Side-chain replacements in a nanobody against a carrier domain-containing protein

The target is a carrier domain-containing protein from Cyanophyceae: MTQLFEDNKSSEQSEQFTALKISTWLVSYMSDLLEIEPDEVDVETTFARFGLDSSAAVILTGDLGTWLGKEIEPTVMYDYPTIAKLAEYVAEES

The starting nanobody, numbered sequentially along its chain, is: EVQLLESGGGEVQPGGSLRLSCAASGFPIDIAIMSWYRQAPGKQREWVSYIKEDGSTKYAESVKGRFTISRDNAKNTLYLQMSSLRAEDTAVYYCAKERMGTYDPENPENVFVWGQGTLVTVKP

Predicted complex (target, then binder):
């Protein structure tokens, strides 16, 4: 069953997640969730001001963790309550 | 505004080739799973291929070895190179941005944004 290797191989796999890349991911995530344009997502606005409730925070950190390949506790969003701060924290933890 | 615009469809003989393009605006295509779907007359829309954020790809069994998905991040454009085309490949082909965080990108119900589609006709 060697064909499965070839279907899943990629030369584009990133080995590093920068704060910019994570911030861009978070902007797109909030844009999708809020149904607004990405350029309307202010990275300095708090998640609470966006109206993100605790259920959405759990889902967001779960999805972010899956993308990064690591566990992220939802409580980090209280300590780093904006896209900009969360992205920098998560990038430094790598 | 998030938009996807397909082009490159047309008529082709069996065994021929076409390259479809999908110009994306409003987001960088390398942070999302990008997909191609198709809908043949009278059939449900079906998944064809995706490329993940890390560049890894997957193909439906019916197109494997004949179709190649790729992207140009600098042009923010997704491609589908189609070769060895068959009559059963006749369909409207749709570019799709999958919902951020989806685990099931082969399901059209998880698509967040659709393009308008481009028609590919393979003559019998």
């Amino acid at each position: 069953m060697t064909q499965l290797f070839e279907d899943n191989k990629s030369s584009e796999q990133s080995e590093q997640f920068t704060a910019l890349k994570i911030s861009t991911w978070l902007v797109s995530y909030m844009s999708d969730l809020l149904e607004i344009e990405p350029d309307e997502v202010d990275v300095e606005t708090t998640f609470a001001r966006f109206g993100l409730d605790s259920s959405a925070a759990v889902i967001l950190t779960g999805d972010l963790g899956t993308w990064l390949g690591k566990e992220i506790e939802p409580t980090v969003m209280y300590d780093y309550p904006t896209i900009a701060k969360l992205a920098e924290y998560v990038a430094e933890e790598s | 505004e998030v938009q996807l615009l397909e082009s490159g469809g047309g008529e082709v003989q069996p065994g021929g080739s076409l390259r479809l393009s999908c110009a994306a605006s409003g987001f960088p295509i390398d942070i999302a799973i990008m997909s191609w779907y198709r809908q043949a007359p009278g059939k449900q829309r079906e998944w064809v291929s995706y490329i993940k954020e890390d560049g890894s790809t997957k193909y439906a069994e019916s197109v494997k070895g004949r179709f190649t998905i790729s992207r140009d991040n600098a042009k923010n454009t997704l491609y589908l190179q189609m070769s060895s085309l068959r009559a059963e490949d006749t369909a409207v082909y749709y570019c799709a941005k999958e919902r951020m965080g989806t685990y099931d990108p082969e399901n059209p119900e998880n698509v967040f944004v659709w393009g308008q589609g481009t028609l590919v006709t393979v003559k019998p």

Every structure and every effect on binding described here is a computer prediction, not a measurement.

The first mutant carries Ile31Gln in the binder's CDR1. The starting design has no reliable placement on the target, so Ile31 has no assignable contacts. The mutant is a poorer predicted binder. Its placement is also uncertain, which leaves the result unexplained.

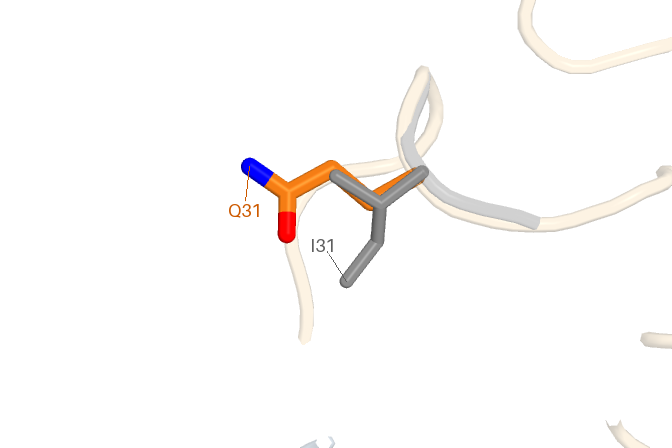
Ile31Gln, with the old binder laid onto the new pose, the old side chain gray and the new one orange; target residues, blue in close-ups, are too distant to appear. These views use one predicted model apiece and draw its polar contacts as dashes; the discussion ignores those that don't recur across predictions.

Met100Val exchanges a flexible CDR3 side chain, likewise without defined partners, for a short, branched one. Predicted affinity decreases. No dependable complex emerges to show why.

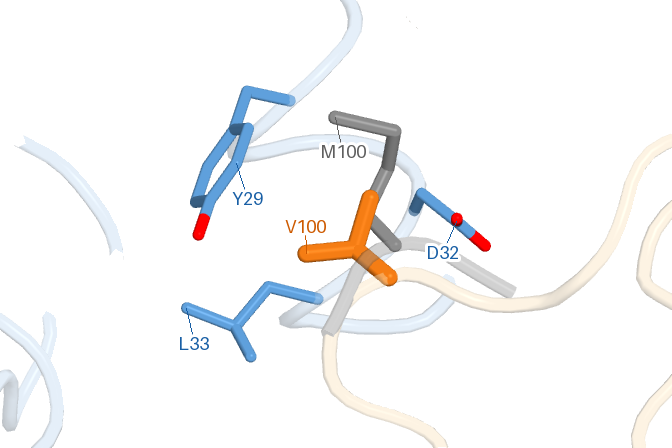
Met100Val, with the old binder laid onto the new pose, near target Tyr29, Asp32 and Leu33.

Gly101Tyr adds an aromatic ring at the neighbouring position, where contacts are again unknown. This mutant is inferior by the score. Its binding mode is unresolved, and the starting design remains the incumbent, the best design so far.

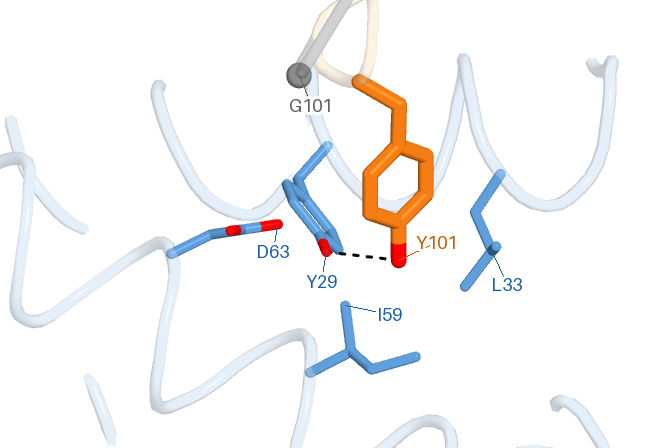
Gly101Tyr, with the old binder laid onto the new pose, near target Tyr29, Leu33, Ile59 and Asp63.

Phe112Arg replaces a ring late in CDR3, with no established contacts, by a long, positively charged side chain. The predicted gain is large. The nanobody now takes a well-defined position, in which Arg112 packs against target Asp32, forms a salt bridge with it, and hydrogen-bonds to the backbone of target Ser31 and Ile36. The guanidinium group probably anchors the complex by serving a carboxylate and backbone carbonyls at once. This mutant becomes the incumbent.

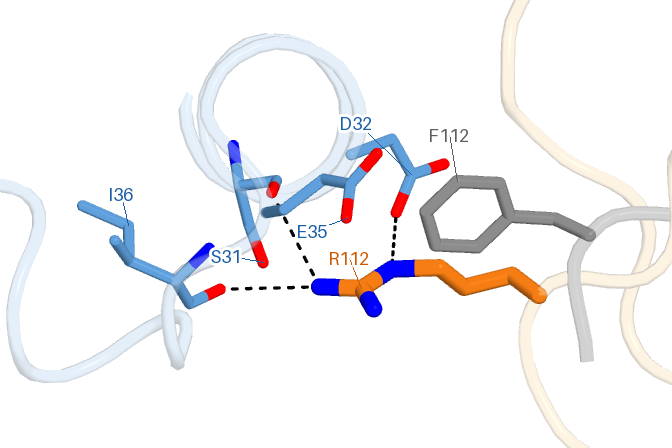
Phe112Arg with target Ser31, Asp32, Glu35 and Ile36.

Gly101Leu/Arg112His alters that arginine together with Gly101, which grazes target Tyr29 and Asp63. Predicted affinity decreases sharply, and the complex is no longer well defined. Histidine, shorter and mostly neutral, is unlikely to reproduce the arginine's bonds, but leucine may also crowd the interface, and the two effects cannot be separated.

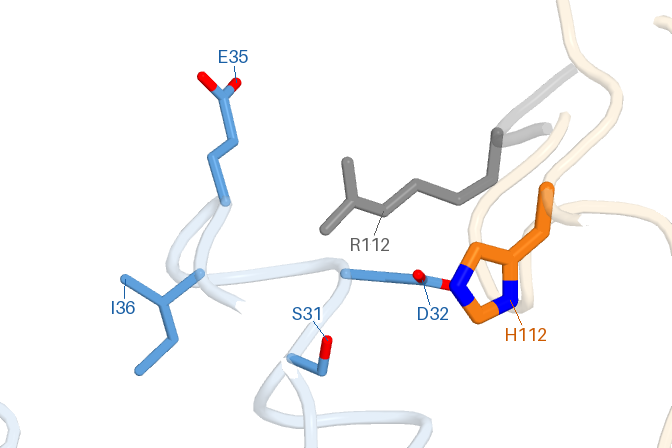
Arg112His with target Ser31, Asp32, Glu35 and Ile36.

Glu98Leu removes a CDR3 negative charge that makes only marginal contact with target Asp32. Predicted affinity is essentially unchanged. Leucine makes equally little contact, suggesting that this side chain contributes little to the interface. The incumbent keeps Glu98.

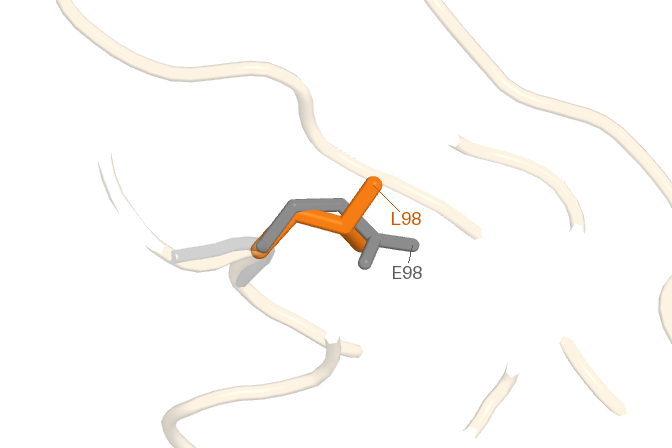
Glu98Leu, with no target residue near enough to be drawn.

Lys97Asn puts a short amide in place of a CDR3 lysine that forms a salt bridge with target Asp32. The result is a far poorer predicted binder, with no settled position on the target. Asparagine has neither the charge nor the reach of lysine, so the likely cause is loss of the salt bridge.

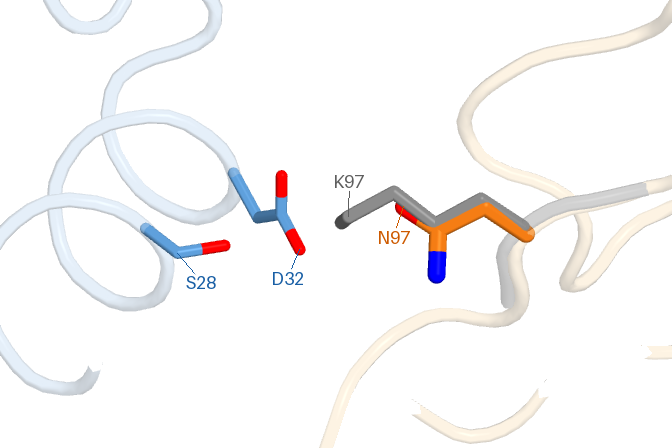
Lys97Asn, laid onto the earlier design's pose, with target Ser28 and Asp32.

Lys97Thr/Arg99Lys changes the same lysine along with Arg99, which hydrogen-bonds to the backbone of target Asp32 and pairs with target Glu35. A large predicted loss follows, and the placement again becomes unreliable. Losing Lys97 could be enough to account for this, although the replacement at position 99 may contribute.

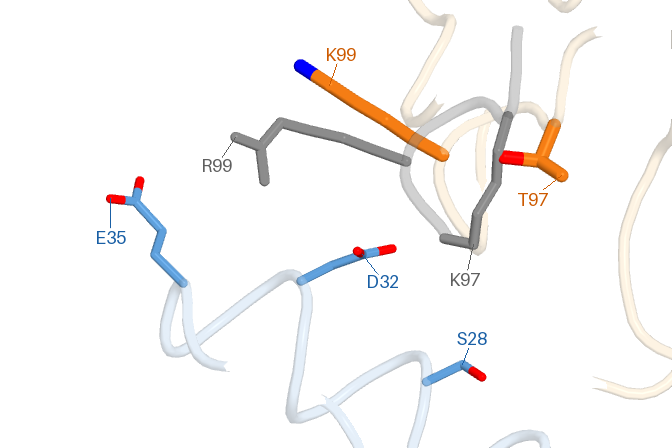
Lys97Thr/Arg99Lys with target Ser28, Asp32 and Glu35.

In CDR1, Pro28Arg replaces a proline that rests against target Thr24. The mutant is markedly inferior by the score. Arg28 lies close to target Lys21, so repulsion between like charges is a plausible reason, perhaps compounded by loss of the proline's packing and rigidity. A charge that suits the acidic patch around target Asp32 need not suit another part of the same helix.

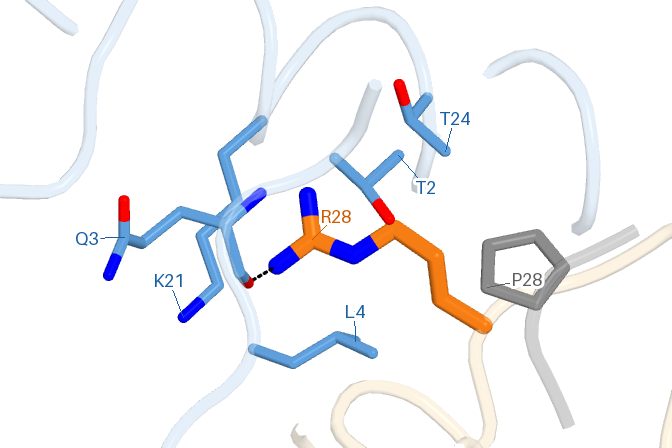
Pro28Arg with target Thr2, Gln3, Leu4, Lys21 and Thr24.

Asp30Pro, also in CDR1, replaces the salt-bridge partner of target Lys21. Predicted affinity decreases greatly, and the nanobody cannot be placed with confidence. Proline cannot pair with the lysine and may also distort the loop. The incumbent still carries Phe112Arg alone.

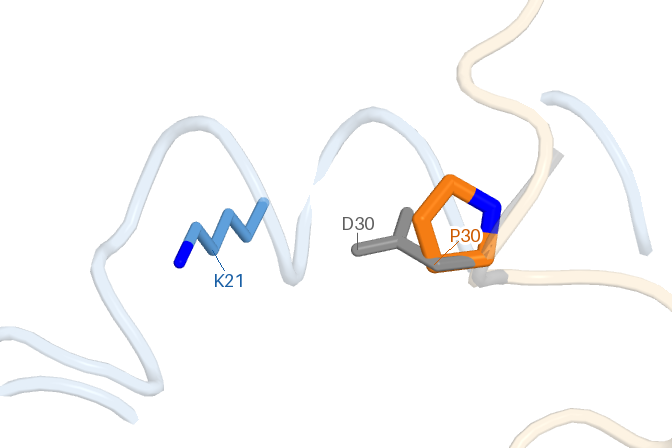
Asp30Pro with target Lys21.

Glu53Pro/Tyr103Lys changes a CDR2 glutamate that lies against target Trp67 and a CDR3 tyrosine with no consistent target contact. This mutant is a better predicted binder. Pro53 keeps the contact with the tryptophan, while Lys103 gains a salt bridge with target Asp63. The benefit may come from the added charge pair, from a nonpolar ring suiting the indole better than a carboxylate does, or from both. Both replacements pass into the incumbent.

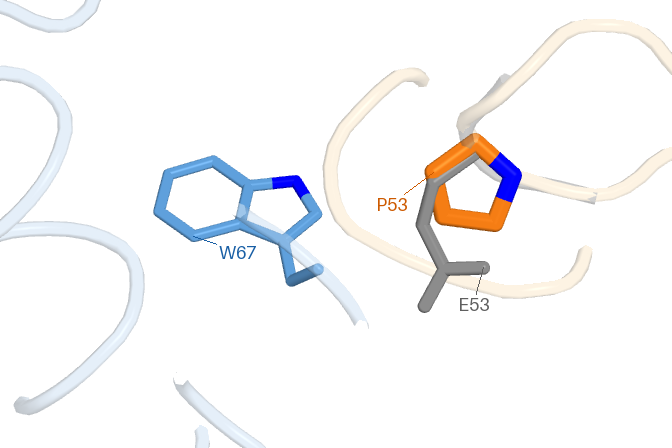
Glu53Pro with target Trp67.

Arg112Phe restores the original residue in this new background, where Arg112 still engages target Asp32 and the backbone of target Ser31 and Ile36. The predicted loss is large. Phenylalanine packs against the aspartate but offers no salt bridge or hydrogen bonds, which suggests that the value of arginine here lies in its polar interactions.

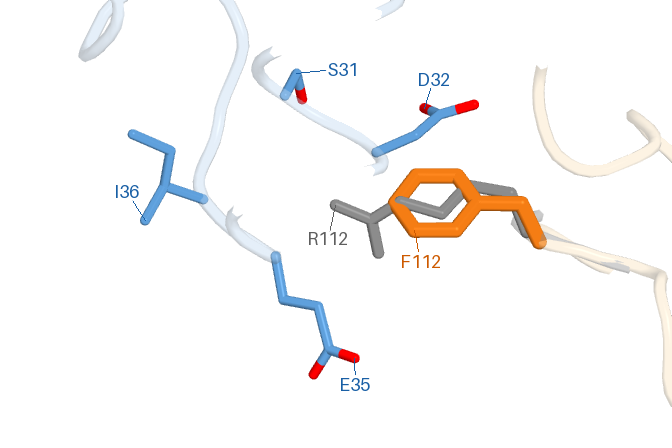
Arg112Phe with target Ser31, Asp32, Glu35 and Ile36.

Gly101Ala adds a methyl group where the glycine lightly brushes target Tyr29 and Asp63. The mutant is a poorer predicted binder, even though alanine packs against both residues. Elsewhere, binder Lys97 trades its salt bridge with target Asp32 for a hydrogen bond to target Ser28, binder Arg112 gains a hydrogen bond to target Ser31, and binder Val2 loses contact with target Pro38. A side chain here may shift the nanobody at the expense of more valuable contacts, so Gly101 stays.

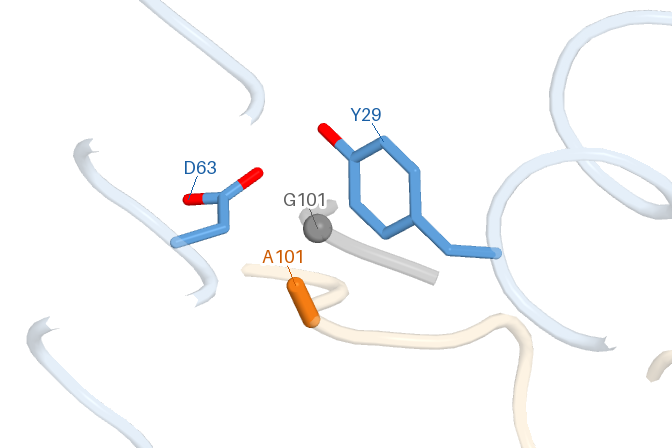
Gly101Ala with target Tyr29 and Asp63.

Met100His replaces a methionine that nestles among target Trp25, Ser28, Tyr29 and Asp32, with its backbone hydrogen-bonded to that aspartate. Predicted affinity decreases steeply, and no trustworthy binding mode remains. A flexible, nonpolar chain probably fits this partly aromatic surface better than a rigid, polar ring. The earlier result with valine hints that length and shape also matter.

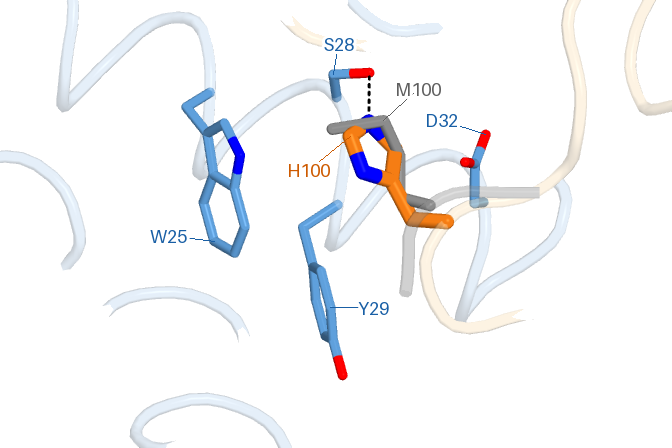
Met100His with target Trp25, Ser28, Tyr29 and Asp32.

Arg99Tyr replaces an arginine whose contact in the present incumbent is a hydrogen bond to the backbone of target Asp32. Predicted affinity increases. Tyr99 packs against target Asp32 and Glu35 and hydrogen-bonds to the latter, and binder Arg112 now packs against that glutamate too. The ring's surface and its hydroxyl group apparently outweigh the lost positive charge, even beside acidic residues. Tyr99 joins the incumbent.

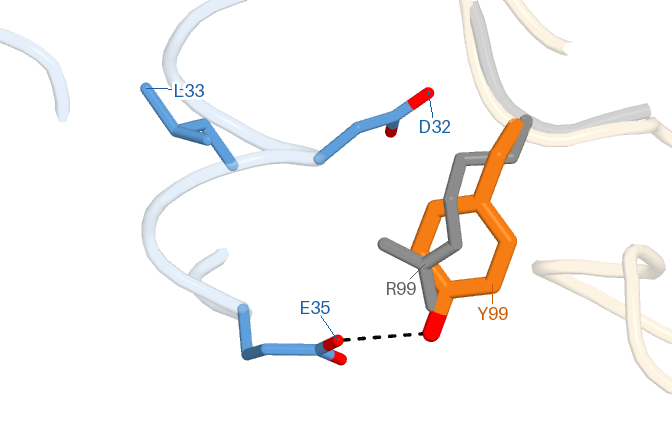
Arg99Tyr with target Asp32, Leu33 and Glu35.

Tyr99Ala shortens this side chain, which lies on target Asp32 and Glu35, to a methyl group. The mutant is far inferior by the score. Alanine hardly reaches the aspartate, binder Val2 loses its contacts with target Glu37 and Pro38, and binder Arg112 loses its hydrogen bond to the backbone of target Ser31. New contacts, from binder Ile31 to target Trp67 and from binder Lys97 to target Ser28, do not compensate. The tyrosine thus seems to help seat the surrounding interface.

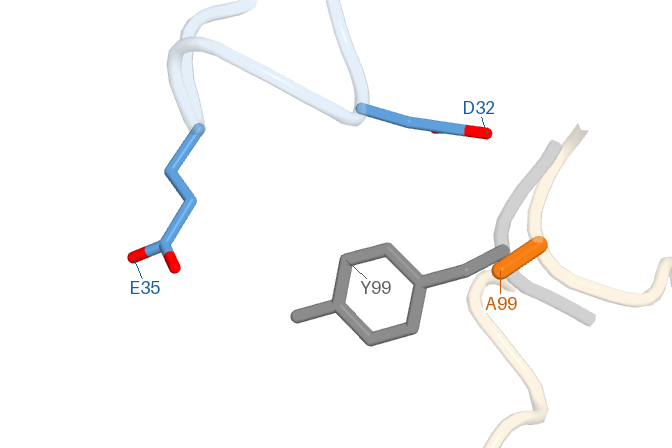
Tyr99Ala with target Asp32 and Glu35.

The best design overall is Glu53Pro/Arg99Tyr/Tyr103Lys/Phe112Arg, a far better predicted binder than the starting nanobody, with a confidently modelled interface. Its sequence is: EVQLLESGGGEVQPGGSLRLSCAASGFPIDIAIMSWYRQAPGKQREWVSYIKPDGSTKYAESVKGRFTISRDNAKNTLYLQMSSLRAEDTAVYYCAKEYMGTKDPENPENVRVWGQGTLVTVKP

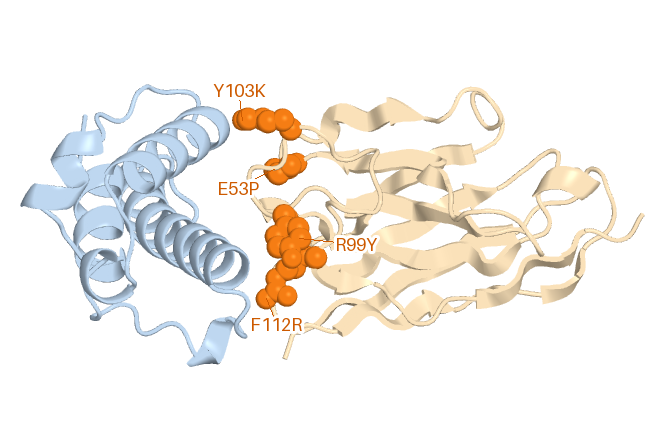
The final complex, with the target pale blue, the binder pale orange and the side chains that differ from the start as orange spheres.

Against this target, the predictions favor a CDR3 that surrounds target Asp32 and Glu35. The binder is best served by arginine at 112 for salt bridges and hydrogen bonds to the target backbone, lysine at 97 to pair with the aspartate, tyrosine at 99 for packing and hydrogen bonding, and methionine at 100 against target Trp25 and Tyr29. Binder Pro53 on target Trp67 and binder Lys103 opposite target Asp63 are favored as a pair. In CDR1, the modelled interface places Pro28 on target Thr24, the acidic Asp30 opposite target Lys21, and the nonpolar Ile31 against target Lys21, Thr24 and Trp25, while framework Val2 meets target Glu37 and Pro38.

The predictions disfavor positive charge near target Lys21, removal of the salt bridges made by binder positions 30, 97 and 112, histidine or valine at 100, and truncation at 99. They also favor leaving glycine at 101, where even alanine adds local packing yet lowers predicted affinity.